Interviewer: The target is an RNA polymerase sigma factor from Alphaproteobacteria, with this sequence: MSDDILGHIPALRAYSRALCRSVPDADDLVQETLLRAIENAHRYRPGTNMRAWLFTIMRNRFLTNCQKSARERTGAADCASRVPQVKAGQEWHMQASELQAALRRMPRHYREAIVLVGALGETYLDASRILDCDIGTIKSRVNRARTMLRKVLQPAF

The starting minibinder is: PTAEEFRRVLYIGLQNMDKYPDNEESDKDPEFQALMAEAEEYVYSDMFEVIMLLAKRNVRFYLAWKRAQ

Folding the sequences together gives this model.
Amino acid sequence: MSDDILGHIPALRAYSRALCRSVPDADDLVQETLLRAIENAHRYRPGTNMRAWLFTIMRNRFLTNCQKSARERTGAADCASRVPQVKAGQEWHMQASELQAALRRMPRHYREAIVLVGALGETYLDASRILDCDIGTIKSRVNRARTMLRKVLQPAF
Amino acid sequence: PTAEEFRRVLYIGLQNMDKYPDNEESDKDPEFQALMAEAEEYVYSDMFEVIMLLAKRNVRFYLAWKRAQ
Repeated sequence: MSDDILGHIPALRAYSRALCRSVPDADDLVQETLLRAIENAHRYRPGTNMRAWLFTIMRNRFLTNCQKSARERTGAADCASRVPQVKAGQEWHMQASELQAALRRMPRHYREAIVLVGALGETYLDASRILDCDIGTIKSRVNRARTMLRKVLQPAF
Repeated sequence: PTAEEFRRVLYIGLQNMDKYPDNEESDKDPEFQALMAEAEEYVYSDMFEVIMLLAKRNVRFYLAWKRAQ
């Protein structure tokens, strides 16, 4: 059980970055998710999609943390507005920066959908369960996110 | 591959992500390995893991699309 959960850390790191505005907050969220999953390991049904179960835990923790932050903080945005810019000698570096910026500018519900389905390979059905919305909404969000990313990637064919 | 070529790969992958299965057999293709090695050398961001996962799946979809042409 614990070894199975730890094997999903790379996927949890990826989804946490879609949720959180800063790397430290995302890393804290991964740790909270792992602790919560271990505490509730008896609730996981063997043979089901463990990664989707872990993502659900992570999202629930994230939403709870957002509510606590809204009550405890009035100060804005230092973490949210500071995305590292890597100095580029290479055209690749500039393209990666543009893609990162597009993902960051994207509203969160679109970013969550494209990260779960497009990057992490979750089915539309499991994404609908993780995000607590119907499959049609997820498909629409993924399509809108793809369009936003394609505009940034528009080729010079 | 150039940055412009890799942009085309990602663009085509996003266009076709629902049309083709996510097929790990493409990972053995020398073109897949070349595209991913180039991407890994130059990608630098706080969303690096997300971008690399997206790139991996898009390269798979691109290669599937290319073979179907």

All structures and effects on binding here are computed predictions, not measurements.

The binder's I12, in helix 1, has no stable contact with the target. Is the I12L mutant predicted to be a poorer binder than the starting design?

Designer: Yes, a poorer one, so the start remains the running best. The placement of the leucine is uncertain, and the contacts don't explain the loss.

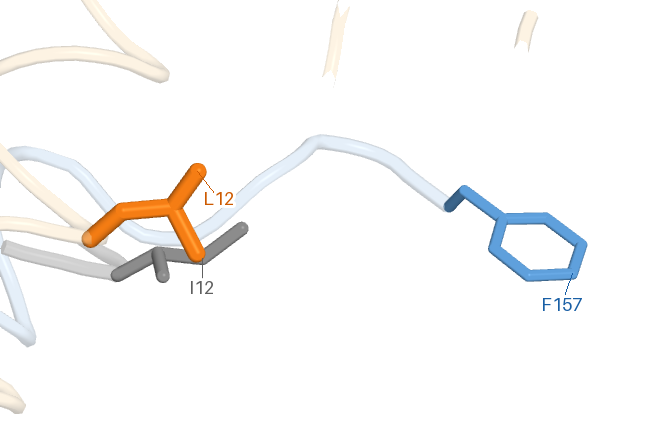
The I12L edit, with the old side chain in gray, the new one in orange and the target's F157 in blue. Each close-up shows one of several predicted models, with close polar atoms joined by dashes; the description keeps to bonds found in a majority of the models.

Interviewer: In helix 3, the binder's E38 lies against the target's W92. Suppose E38F were present. Would predicted binding become poorer?

Designer: No, far better, and this mutant becomes the running best. Phenylalanine rests on the same tryptophan, where an aromatic ring is probably a better partner than a charged carboxylate. Elsewhere, the backbone of binder M47 gains a hydrogen bond to target Q100, while binder R7 loses those to target Q95 and V152.

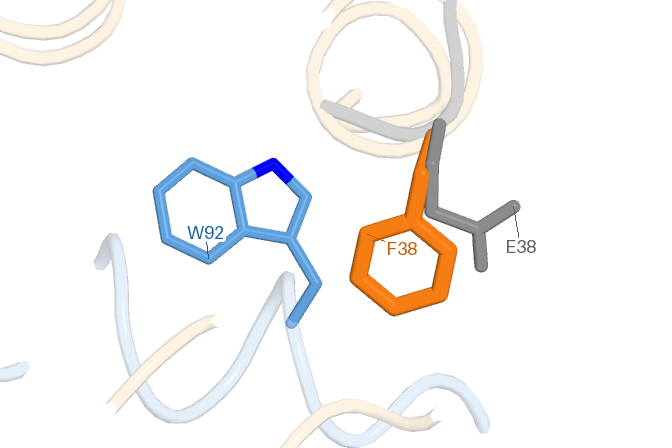
The E38F edit with the target's W92.

Interviewer: The binder's R7, in helix 1, now touches target Q95 and L153 and hydrogen-bonds to the Q154 backbone. Is the predicted effect of R7K on affinity enhancing, neutral or detrimental?

Designer: Neutral, so arginine stays. Lysine keeps those contacts and also leans on target Q154. Either long, positively charged side chain seems able to do this job.

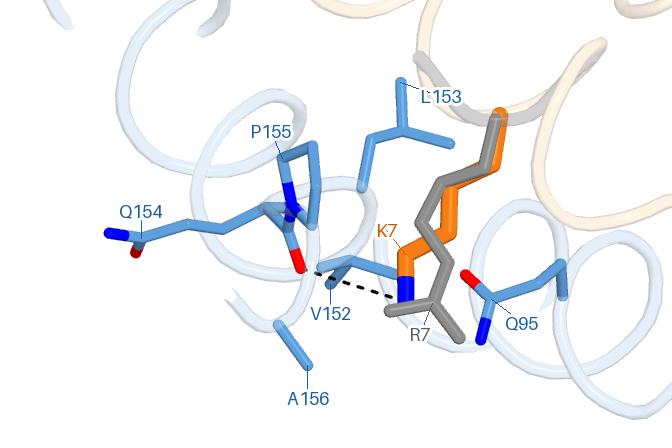
The R7K edit with target residues Q95, L153 and Q154.

Interviewer: Further along helix 1, binder L14 sits against target L149 and R150, and its backbone hydrogen-bonds to target R146. Does L14V strengthen or weaken the modelled complex?

Designer: It weakens it, and leucine is kept. Valine touches target R146 and R150 but loses the L149 contact and the hydrogen bond. It is probably too short to reach that leucine, and branching close to the backbone also suits a helix less well.

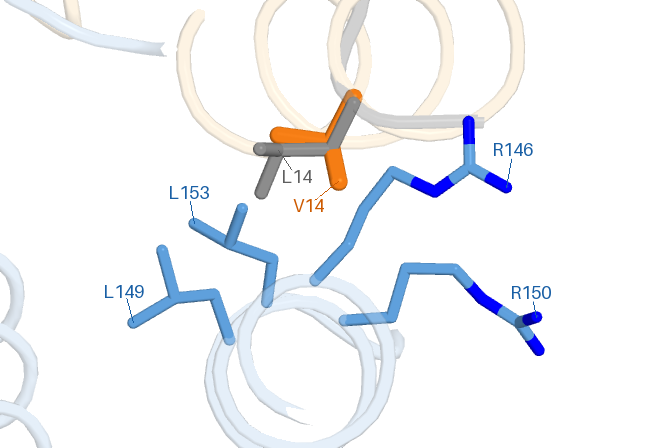
The L14V edit with target residues R146, L149, R150 and L153.

Interviewer: The binder's M17, also in helix 1, contacts target V117, V142 and R146. Is M17R expected to be harmful or helpful?

Designer: Harmful, apparently, so it is dropped. The arginine loses the valines and puts its positive charge beside target R146, which no longer forms a salt bridge with binder D18 or a hydrogen bond with binder L14. Binder R57 also loses its hydrogen bond to target G118. Repulsion between the arginines at binder position 17 and target position 146 is the likely cause.

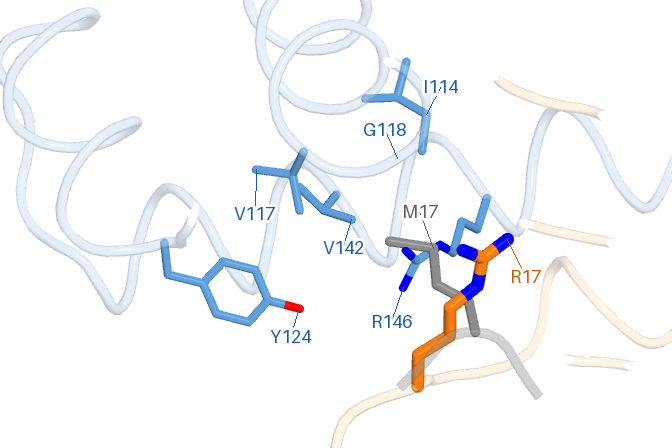
The M17R edit with target residues V117, V142 and R146.

Interviewer: Back in helix 3, binder F38 rests on target W92. Is the F38L mutant predicted to bind worse than the running best?

Designer: Yes, worse, so phenylalanine stays. Leucine only grazes the tryptophan, and new contacts from binder A3 and R7 don't make up the difference. That suggests a nonpolar side chain is not enough here, and that the ring's reach and flat surface matter.

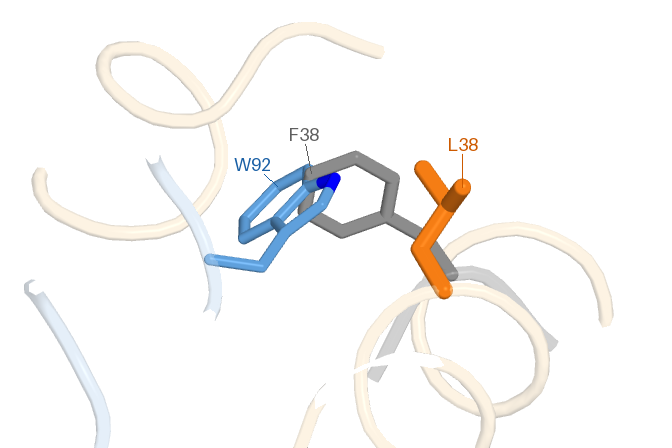
The F38L edit with the target's W92.

Interviewer: The binder's E41, in the same helix, just brushes target Q90. Is E41D a poorer binder than the running best in the predictions?

Designer: No, an equivalent one, and glutamate remains. The shorter aspartate keeps the charge but makes no lasting contact with the target. There was probably little to lose.

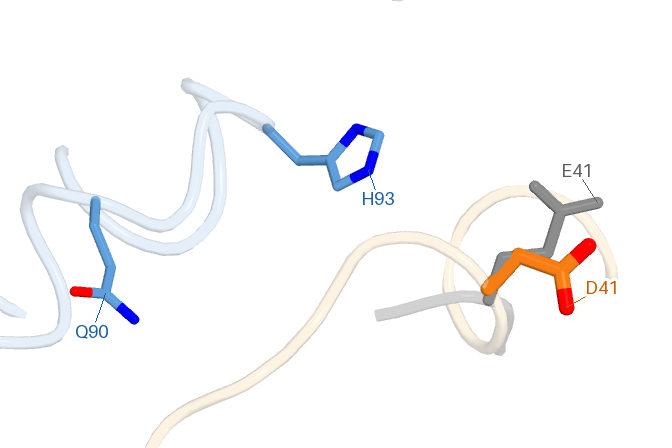
The E41D edit with target residues Q90 and H93.

Interviewer: Binder M17 still touches target V117, V142 and R146. Suppose M17A were present. Would you expect a poorer binder?

Designer: No, a better one, so the running best is now E38F/M17A. Alanine touches only target R146. Other contacts go too, including binder L14's hydrogen bond to that arginine and binder E49's salt bridge with target R17, so the contacts don't explain the gain. Perhaps a small, uncharged residue that favors a helix fits beside target R146 more easily than methionine or arginine does.

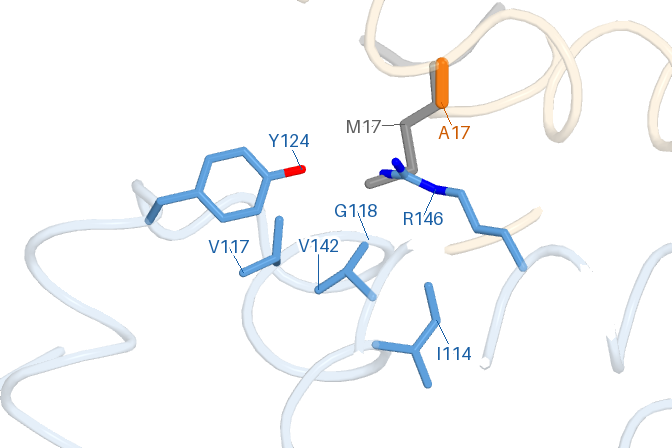
The M17A edit with target residues V117, V142 and R146.

Interviewer: In the loop between helices 3 and 4, binder Y44 makes glancing contact with target P84 and H93. How would you classify Y44H for predicted affinity: enhancing, neutral or detrimental?

Designer: Neutral, and tyrosine is retained. Histidine only skims target H93. Neither ring is closely engaged at this stage, which may be why the swap matters so little.

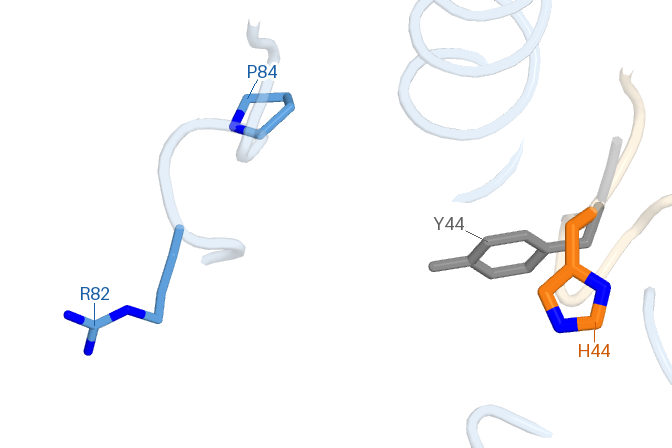
The Y44H edit with target residues R82 and P84.

Interviewer: The binder's L54, in helix 4, lies over target G118 and A119. Does L54Y strengthen or weaken the predicted complex?

Designer: It weakens it, so leucine stays. Tyrosine leaves those small residues and meets target L149 instead, while binder A17 loses touch with target R146. Helix 1 gains some contacts, but they don't compensate. The larger ring probably cannot settle where leucine fits, close to the target's backbone.

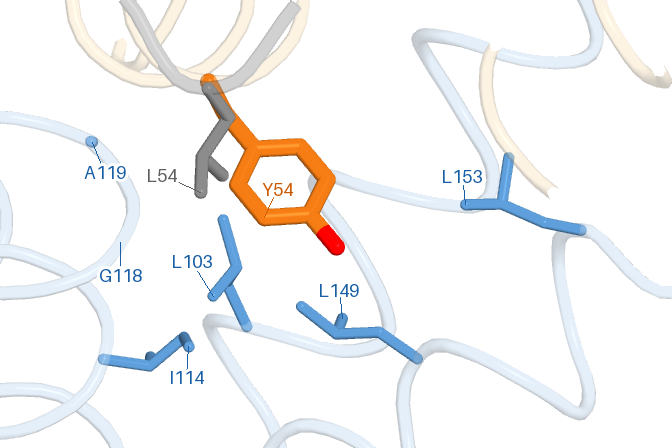
The L54Y edit with target residues G118, A119 and L149.

Interviewer: In the loop, binder S45 hydrogen-bonds to target Q100. Is S45A predicted to be harmful or helpful?

Designer: Very harmful, apparently, and it is not carried forward. Alanine has no hydroxyl and hardly reaches the glutamine. Losing the hydrogen bond with nothing in return may contribute, though this mutant alone cannot show that the bond is essential.

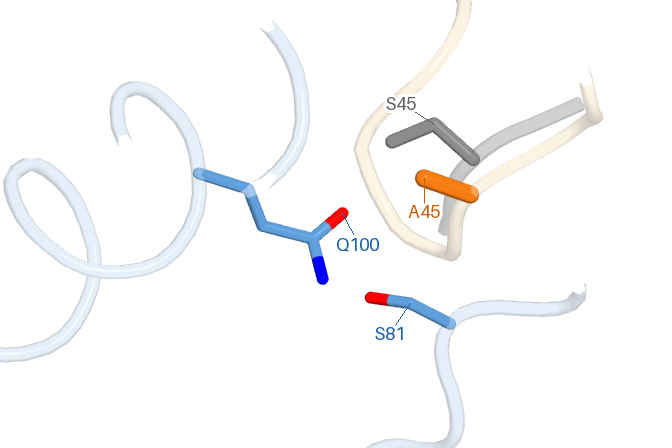
The S45A edit with target residues S81 and Q100.

Interviewer: Take that same serine, with its bond to target Q100. Is the S45G mutant computed to bind worse than the running best?

Designer: No, better, making E38F/M17A/S45G the running best. Glycine also makes only faint contact with target Q100, so the hydrogen bond is dispensable. Binder V43, Y44 and D18 gain contacts with target W92, H93 and Y124 respectively, while binder I51 loses target W92 and L99. Glycine may allow a loop shape that seats its neighbors better, whereas alanine offers neither that freedom nor serine's bond.

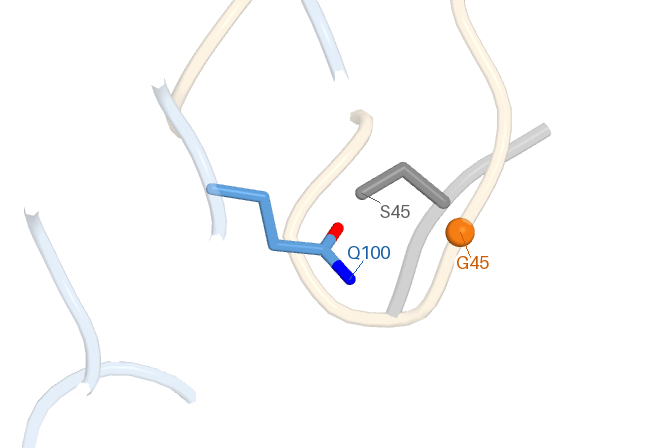
The S45G edit with the target's Q100.

Interviewer: Early in helix 1, binder E4 sits near target E91, another negative charge. Is E4Y predicted to be a poorer binder than the running best?

Designer: No, an equivalent one, so glutamate stays. Tyrosine removes the pairing of like charges but finds no steady partner on the target. Any repulsion there seems to cost little.

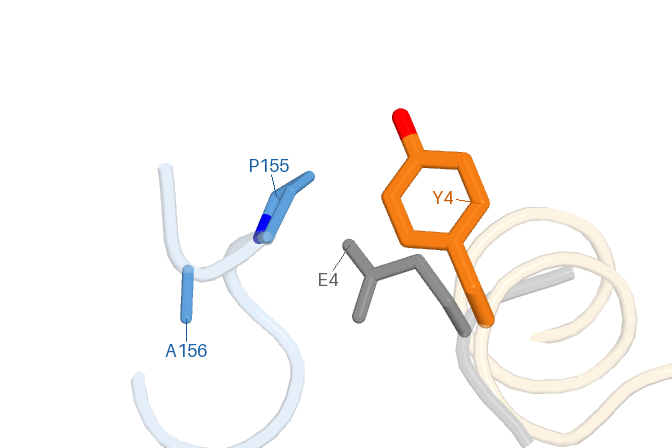
The E4Y edit with target residues P155 and A156.

Interviewer: Suppose E4Q were present instead, replacing that glutamate near target E91 with an amide of similar size. Would modelled binding become poorer?

Designer: No, about as good as before, and the running best is unchanged. Glutamine has no persistent target contact either. Binder R7 gains a salt bridge with target E98, while binder F6 and L10 lose target W92. Together, these mutants suggest that the charge at binder position 4 is unimportant.

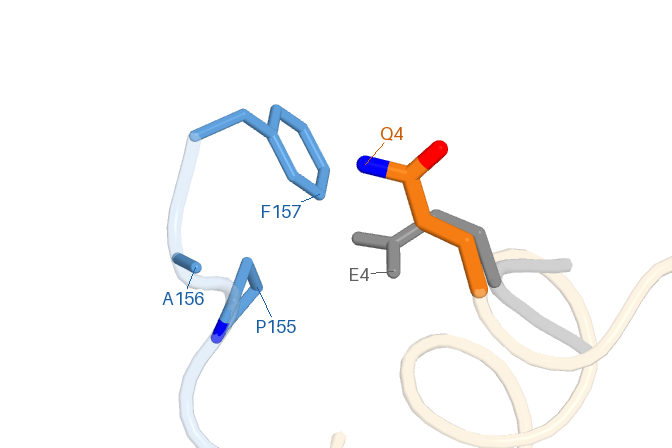
The E4Q edit with target residues P155, A156 and F157.

Interviewer: In helix 3, binder Y42 lies against target W92 and H93, and its backbone hydrogen-bonds to that histidine. Is Y42I enhancing, neutral or detrimental for computed affinity?

Designer: Neutral, so tyrosine is kept. Isoleucine gives up the packing against target H93 but retains the tryptophan contact and the backbone bond. Those may be what matters at this position, and neither requires a ring.

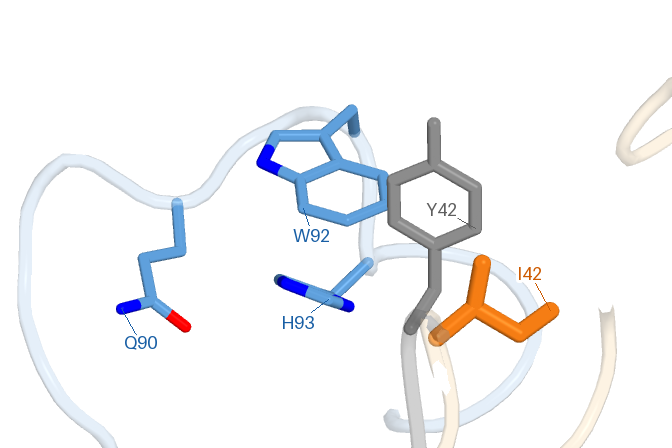
The Y42I edit with target residues Q90, W92 and H93.

Interviewer: Binder L14 now nestles among target R146, L149 and R150. Does L14Y strengthen or weaken the modelled complex?

Designer: It weakens it greatly, and leucine stays. Tyrosine keeps those neighbors and adds target L153, so the contacts alone don't account for the drop. The bulky ring may crowd the site or bury its hydroxyl without a partner. Since the smaller valine also fares worse, the site seems to need leucine's size and shape.

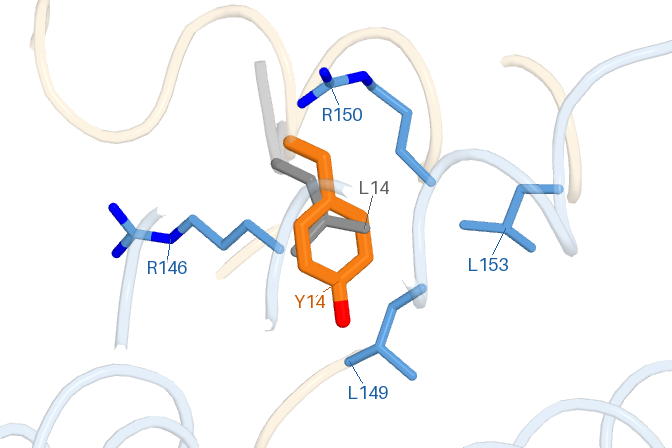
The L14Y edit with target residues R146, L149, R150 and L153.

Interviewer: In the loop, binder M47 touches target R17, Q100, L103 and R104, with a backbone hydrogen bond to that glutamine. Is M47R expected to be harmful or helpful?

Designer: Neither, apparently, so methionine remains. Arginine keeps only the backbone bond. Nearby, binder V43 and F48 gain contact with target H93, while binder Y42 loses its packing there and against target W92. The loop may shift enough to offset the losses.

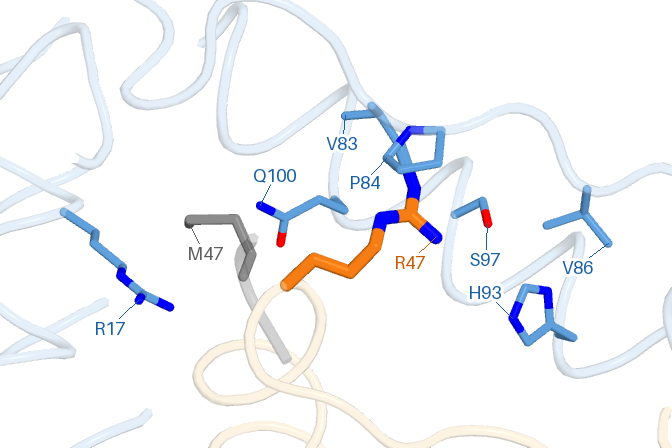
The M47R edit with target residues R17, H93 and Q100.

Interviewer: Which design ranks best overall?

Designer: M17A/E38F/S45G, which is predicted to bind far better than the start and has a confidently modelled interface. Its sequence is: PTAEEFRRVLYIGLQNADKYPDNEESDKDPEFQALMAFAEEYVYGDMFEVIMLLAKRNVRFYLAWKRAQ

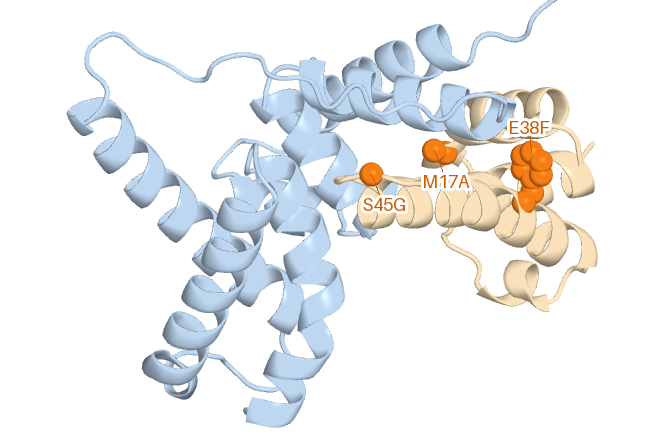
The whole final complex, with the target in pale blue, the binder in pale orange and the M17A/E38F/S45G edits as orange spheres.

Interviewer: What does this target want from a binder?

Designer: Around the target's W92, the predictions favor nonpolar cover, with phenylalanine at binder position 38 ahead of leucine or glutamate. Beside target R146, L149 and R150, they favor leucine at binder position 14 and a small, neutral alanine at 17, with binder D18 supplying a salt bridge. Over target G118 and A119, they prefer leucine to tyrosine at binder position 54. Binder V50, L53 and R57 extend that face of helix 4, though no mutant tests them.

In the loop near target Q100, glycine ranks first at binder position 45, then serine, with alanine far behind. Binder positions 4, 7, 41, 42, 44 and 47 tolerate the substitutions tried. The predictions argue against a positive charge at binder position 17, valine at 14, tyrosine at 14 or 54, alanine at 45 and, for reasons that remain unclear, leucine at 12.